Mutating an antibody Fv against ribonuclease VapC

The surface that this antibody covers on the bacterial ribonuclease VapC centers on the end of a helix and the loop that follows it, with neighboring helices and loops completing the site. It offers lysines and arginines, exposed backbone, and a group of hydrophobic side chains.

Target sequence: MIVLDTHAWVWWATSSPRLSKNAAKAIHAARGVYVSAISCWEVAMLVAKGRLIFDRDVERWLELALKLPGIELVPLSLRIAVRSASLEEGFLGDPADCIIVATALEYGWVIVSKDQRIRSYPHVRAIW

Starting Fv: VH: QITLKESGPTLVKPTQTLTLTCSFSGFSLSDKRVGAGWIRQPPGKALEWLALIHGNGYKYHTTSLKTRLTISKDTSKNQVVLTMTNMDPVDTATYYCARGLLDYSFTDKGLDIWGQGTTVTVSS VL: ELVLTQPPSVSAAPGQKVTISCSGSSSSLSILAVSWYQQLPGTAPKLLIYDDSKRASGIPDRFSGSKSGTSATLGITGLQTGDEADYYCGTFDDRSEQYVFGGGTELTVL

Predicted complex (target, then binder):
Amino acid sequence: MIVLDTHAWVWWATSSPRLSKNAAKAIHAARGVYVSAISCWEVAMLVAKGRLIFDRDVERWLELALKLPGIELVPLSLRIAVRSASLEEGFLGDPADCIIVATALEYGWVIVSKDQRIRSYPHVRAIW
Amino acid sequence: QITLKESGPTLVKPTQTLTLTCSFSGFSLSDKRVGAGWIRQPPGKALEWLALIHGNGYKYHTTSLKTRLTISKDTSKNQVVLTMTNMDPVDTATYYCARGLLDYSFTDKGLDIWGQGTTVTVSS
Amino acid sequence: ELVLTQPPSVSAAPGQKVTISCSGSSSSLSILAVSWYQQLPGTAPKLLIYDDSKRASGIPDRFSGSKSGTSATLGITGLQTGDEADYYCGTFDDRSEQYVFGGGTELTVL
Repeated sequence: MIVLDTHAWVWWATSSPRLSKNAAKAIHAARGVYVSAISCWEVAMLVAKGRLIFDRDVERWLELALKLPGIELVPLSLRIAVRSASLEEGFLGDPADCIIVATALEYGWVIVSKDQRIRSYPHVRAIW
Repeated sequence: QITLKESGPTLVKPTQTLTLTCSFSGFSLSDKRVGAGWIRQPPGKALEWLALIHGNGYKYHTTSLKTRLTISKDTSKNQVVLTMTNMDPVDTATYYCARGLLDYSFTDKGLDIWGQGTTVTVSS
Repeated sequence: ELVLTQPPSVSAAPGQKVTISCSGSSSSLSILAVSWYQQLPGTAPKLLIYDDSKRASGIPDRFSGSKSGTSATLGITGLQTGDEADYYCGTFDDRSEQYVFGGGTELTVL
């Protein structure tokens, strides 16, 4: 079971060469591939700010990206929300990163991420 | 051939407002992937980014000058305009406009085309 | 707020190789796209490298870019006197919502 961070999800959904071969193998091999609901918010915000551009409106893009084989949406539960505010050893990620890390910790999942802040956090396992 | 050309005054007095125009040739600012930005360089100093307007009209400004800067575009004239209020002699610099392109999937293709720059002196 | 730090100057002899580093103050640089610019004396900057390692159109393959962790590197092989210039790294930092340039590196070919 793995959870994708927002960049990894977008690179998977767009078949981007920026997704590493090791990350792609992990996604193909996983019995479950999860995406946090916070990643939907991040994508929408990046589109609104002109940092991410799609060939269709963002809501339609998100619907299609969530229907990719093996992808499942994880809601922001009370337990995850609280845990994200109290990550041990002062995790330095932004709020969205904190929620993704807390999701992985809550379920014992591995995170697929290129982000060195996530990859260097000792309490979570990351693949890249 | 895509070219950008800066235009505006070369001499401005302290406290005055500077208005610079960047004119695009050979490409349209109506393309959502096209963004445009302004960068300055004081004599002998490093590049300093000022502002950017993306293809969808969203704007960014350097934090230290945000209250002094306005960026806009006019797609009908194929121009991007920078306004900077309350000019001071320390604002003496060469001002460049530059194009930024985005594609899908977080790819930033950098500032791929620059104007030749216009030198602005702020002096009494 | 992300700060990009470059050495103020580097030098090497003609025909040699030089590398120019660009260190980010935040590990967020690991996911940001880094570009490199060359500014010859008295001219506007020119894009050399974008997206960490991709050469801009018309840039010879003796210019290369890479990134590992929080550090990006510009490599120049077969140095020529015409390579004497200032070199800047740059990236858009989504968190501070600003484009950021490094302080620049002056390359001298001796």

Binder residues carry the prefix H: for the heavy chain or L: for the light chain, and target residues have none. Numbering is sequential along each chain. All structures and effects on binding are computed rather than measured, and each verdict reflects how a structure prediction model rates the interface.

At the start, CDR-H2 lies along target V47 to R51, while CDR-H3 reaches the hydrophobic group. H:D108 and L:D94 form salt bridges with R51, L:E97 pairs with K49, and L:D51 and L:D52 pair with R18. CDR-L1 covers K114 to Q116. Each candidate is made from, and compared with, the best design so far, called the reference.

The first candidate, L:R95K, scores about level with the starting design and is not kept. This CDR-L3 arginine sits near the like charge of R117. Lysine gains a salt bridge with target D94, but it leaves a positive charge beside R117.

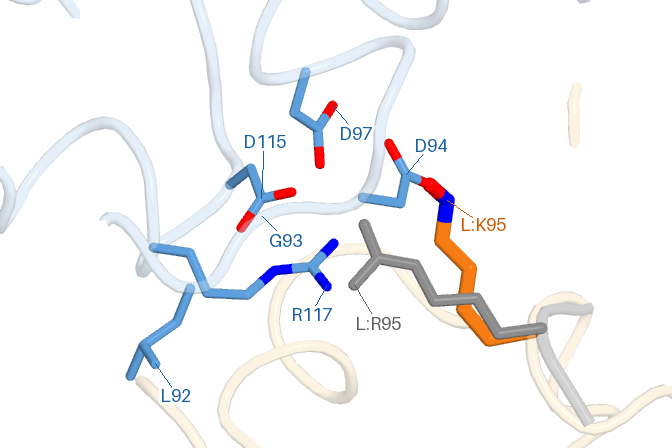
L:R95K near target D94 and R117, with the old side chain gray, the new one orange and target residues blue. Here and below, any dashes link polar atoms that lie close in one sampled model; the description keeps to bonds found in a majority of the models.

H:F106Y ranks better and becomes the reference. The CDR-H3 phenylalanine rests against H7, V10, L46 and L52. Tyrosine keeps the ring and adds a hydroxyl, yet it makes no consistent target contact in this candidate's model, so the contacts do not explain the gain.

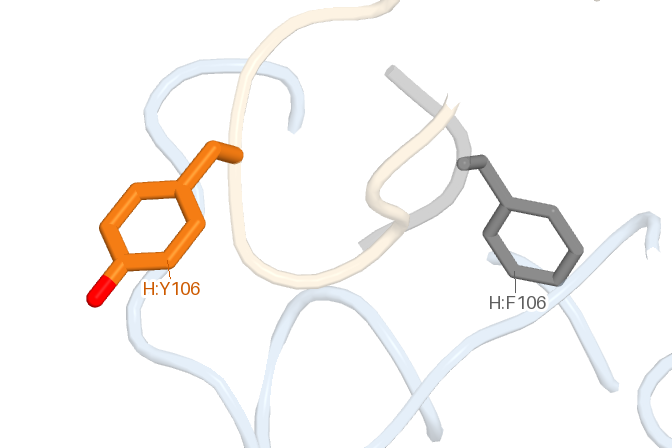
H:F106Y, with the old binder laid onto the new pose and no target residue near enough to draw.

With H:N56S + H:Y58Q + L:S30N, the modelled interface deteriorates sharply. In the reference, H:N56 hydrogen-bonds to the backbone of V47 and A48, H:Y58 lies against K49, and L:S30 bonds to the backbone of Q116. The mutant cannot be placed reliably. Backbone hydrogen bonds depend closely on side-chain reach, which may matter here, but no single mutation can be blamed.

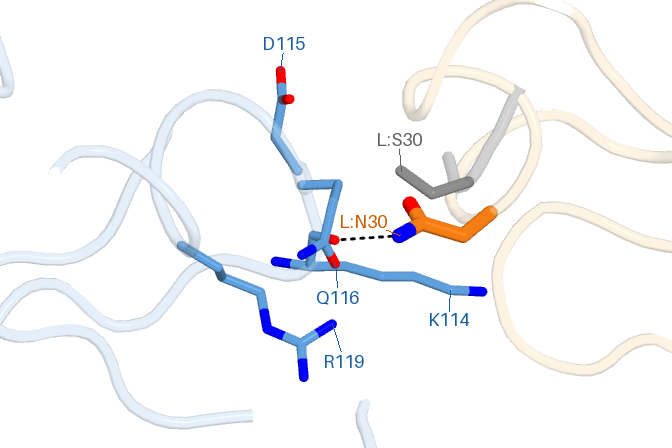
L:S30N beside target K114, D115, Q116 and R119.

H:Y60L + L:I31L + L:D51S scores far below the reference. Leucine at H:60 loses the tyrosine's hydrogen bond to the K49 backbone and its contact with R51, while serine in CDR-L2 gives up a salt bridge to R18. L:L31 still meets K114 and D115 and also reaches H7, and L:E97 gains packing against K49. The losses plausibly outweigh these additions.

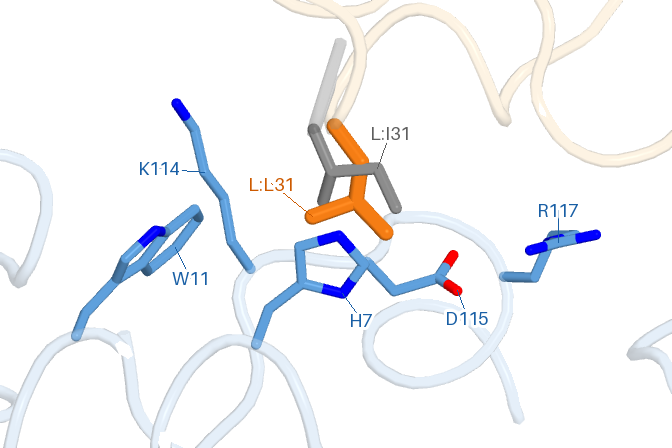
L:I31L among target H7, W11, K114 and D115.

The calculation strongly disfavors L:S27Y + L:D94Q + L:E97M. A small residue touching Q116 becomes bulky, and CDR-L3 loses the acids that pair with R51 and K49. Weaker charge complementarity is a likely cause, although the prediction offers no trustworthy arrangement in which to check it.

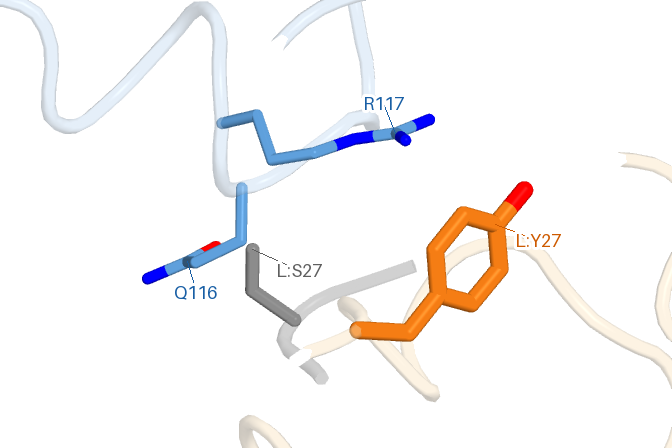
L:S27Y near target Q116 and R117, with the variant laid onto the earlier pose.

H:Y58W + L:D94S + L:R95K ranks far worse, and its position on the target is uncertain. The ring against K49 grows, and an acid paired with R51 disappears. Because L:R95K alone makes little difference in the starting design, suspicion falls on the other two mutations.

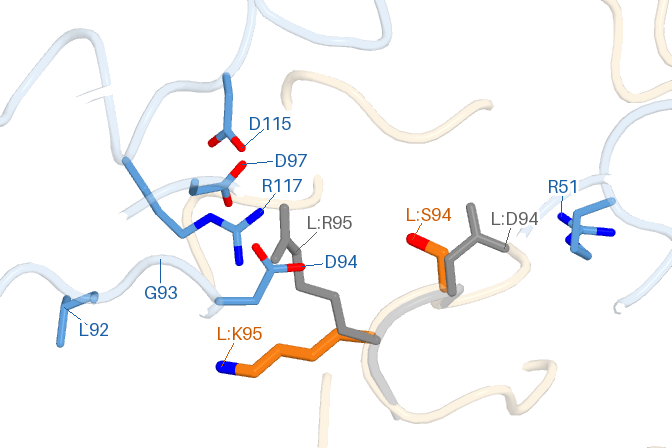
L:D94S + L:R95K laid onto the earlier pose, with target R51, D94 and R117.

H:Y104M is predicted to be tolerated, with no clear gain, so the reference stands. The CDR-H3 tyrosine only grazes L52 and I53 in the reference, whereas methionine settles against F54 and D55. A flexible hydrophobic chain apparently serves about as well as the ring.

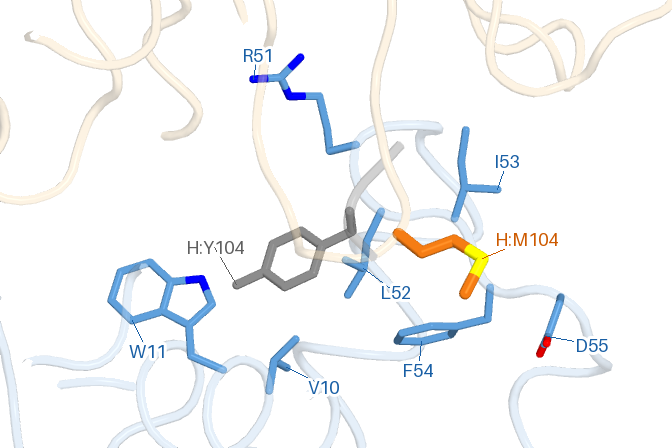
H:Y104M alongside target L52, I53, F54 and D55.

L:S28E leaves the ranking essentially unchanged and is not carried forward. Serine in CDR-L1 hardly reaches R117, while the longer glutamate lies against it without forming a salt bridge. Elsewhere, L:E97 gains packing with K49 and H:H54 loses it with R51. Placing opposite charges together does not by itself ensure a better score.

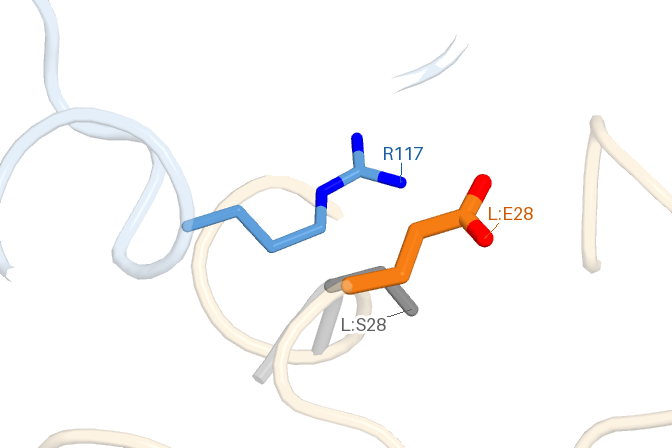
L:S28E next to target R117.

H:R33Y + H:Y104R + L:S30F is predicted to be severely damaging. The mutations replace a CDR-H1 contact with I53, put a positive charge near hydrophobic L52 and I53, and remove the serine that bonds to Q116. Any of these could contribute, and the modelled complex is too uncertain to show new contacts.

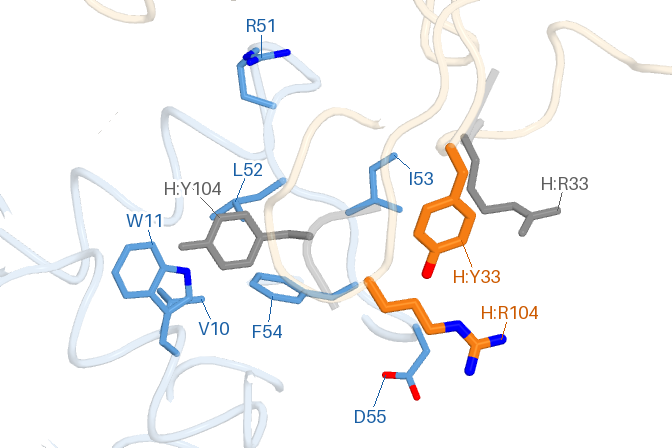
H:R33Y + H:Y104R laid onto the earlier pose, near target R51 to D55.

L:S30R scores below the reference. Arginine still touches Q116 but loses the hydrogen bond to its backbone and brings a positive charge close to R119. Neighboring L:I31 trades its D115 contact for a backbone hydrogen bond to R18. This single mutation suggests that the site suits serine's short reach and neutral hydroxyl.

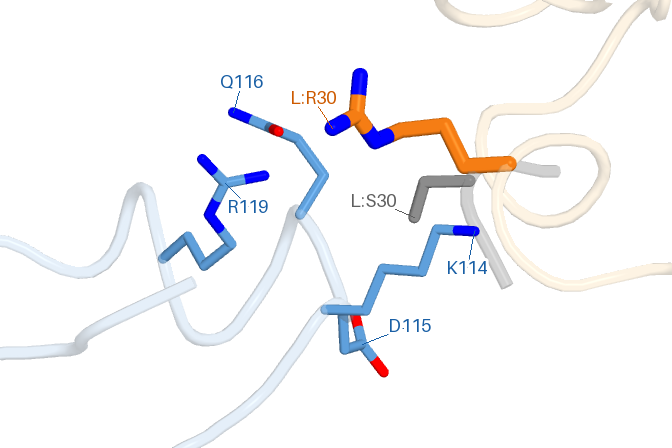
L:S30R with target D115, Q116 and R119.

For H:Y58D + H:Y60W + L:F92Y, the score falls far below the reference. All three original rings lie against K49 or R51, whose long side chains make good partners for aromatic faces. One ring is removed and the other two side chains grow, which may spoil that fit, but no dependable binding geometry emerges.

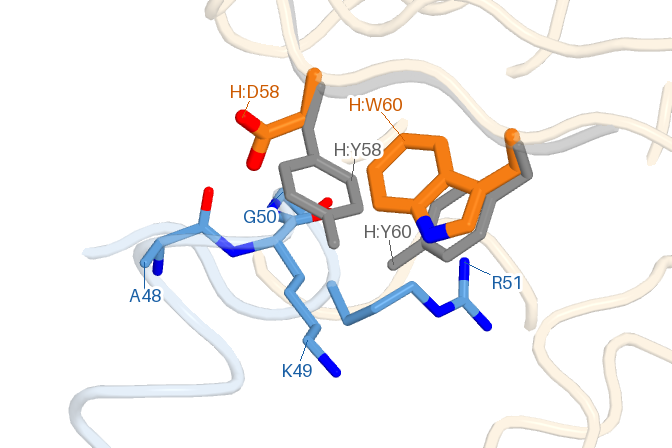
H:Y58D + H:Y60W laid onto the earlier pose, beside target A48 to R51.

H:H54W + L:S30W + L:R95E is heavily disfavored by the calculation. Several new contacts look attractive: L:E95 forms a salt bridge with R117, H:W54 bonds to the G50 backbone, and L:W30 packs and bonds with K114. However, H:54 no longer touches R51, and L:30 loses its hold on Q116. The tryptophans may cost more than the new contacts return, and the value of the charge reversal alone remains unknown.

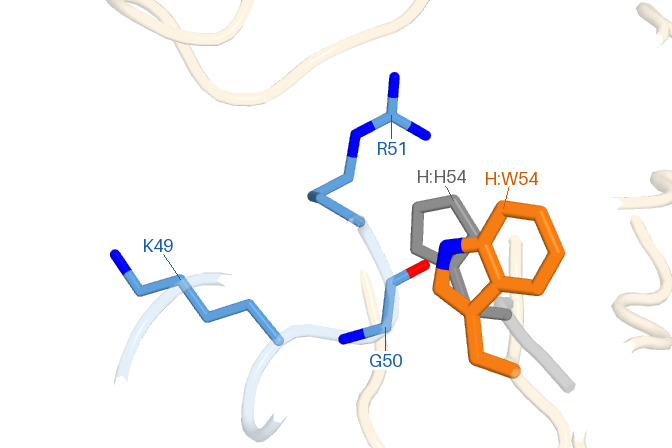
H:H54W against target K49, G50 and R51.

With H:H54A + H:Y60F + L:R95K, the modelled interface improves, and this candidate becomes the reference. Alanine keeps the G50 contact but releases R51. Phenylalanine stays against R51 without the hydrogen bond to the K49 backbone. L:K95 remains near R117, and L:E97 gains packing with K49. Set beside the leucine and tryptophan candidates, this suggests that H:60 benefits from a six-membered ring and can spare the hydroxyl. The contacts do not reveal which mutation supplies the gain.

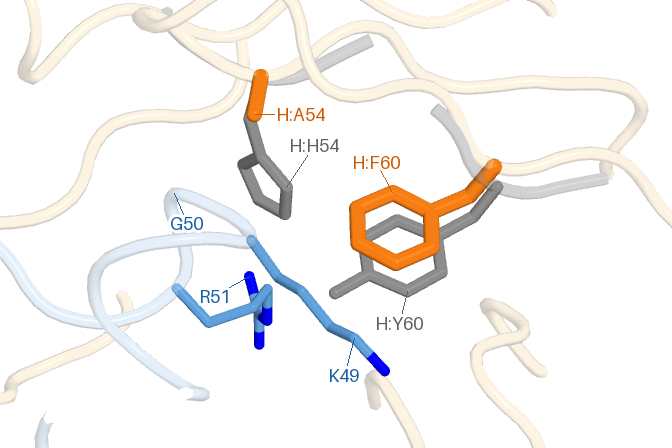
H:H54A + H:Y60F beside target K49, G50 and R51.

H:Y58G ranks worse than this new reference and is dropped. Glycine scarcely contacts K49, where the tyrosine supplied a broad surface. H:F60 picks up contact with K49 and H:Y104 with D55, but these apparently do not replace the missing ring.

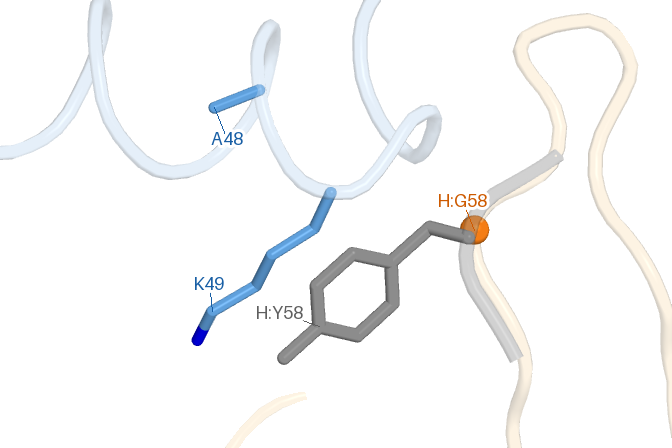
H:Y58G near target A48 and K49.

The best design overall is therefore H:H54A + H:Y60F + H:F106Y + L:R95K. It scores far above the start, and its interface is predicted with moderate confidence. In this model H:Y106 hydrogen-bonds to H7 and rests against H7, V10 and L52, a possible explanation for its benefit that is absent when the mutation first appears.

Final Fv: VH: QITLKESGPTLVKPTQTLTLTCSFSGFSLSDKRVGAGWIRQPPGKALEWLALIAGNGYKFHTTSLKTRLTISKDTSKNQVVLTMTNMDPVDTATYYCARGLLDYSYTDKGLDIWGQGTTVTVSS VL: ELVLTQPPSVSAAPGQKVTISCSGSSSSLSILAVSWYQQLPGTAPKLLIYDDSKRASGIPDRFSGSKSGTSATLGITGLQTGDEADYYCGTFDDKSEQYVFGGGTELTVL

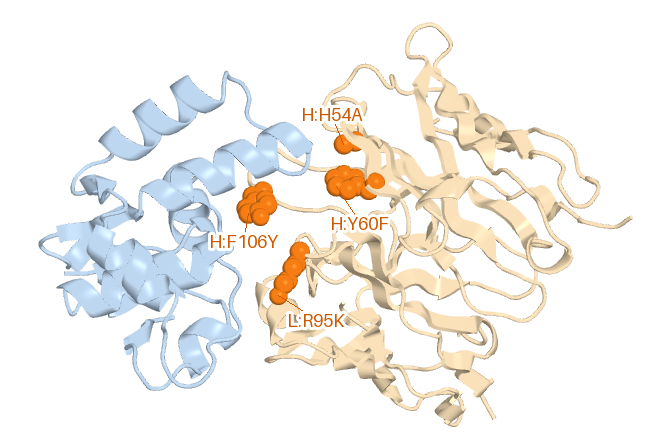
The whole final complex, with the target pale blue, the binder pale orange and the mutated side chains as orange spheres.

The predictions favor a binder that surrounds target K49 and R51 with both acids and rings: L:E97 and H:Y58 for K49, and H:D108, L:D94, H:F60 and L:F92 for R51. The best design also retains L:D51 opposite R18 and short polar side chains, H:N56 and L:S30, bonded to target backbone. Tyrosine is preferred to phenylalanine at H:106, while H:54 accepts alanine, H:104 methionine and L:95 lysine. The clearest changes to avoid are stripping the side chain from H:58 and putting arginine at L:30. Removing the interface acids or introducing tryptophan along CDR-H2 also appears disfavored, though that evidence comes only from combined mutations.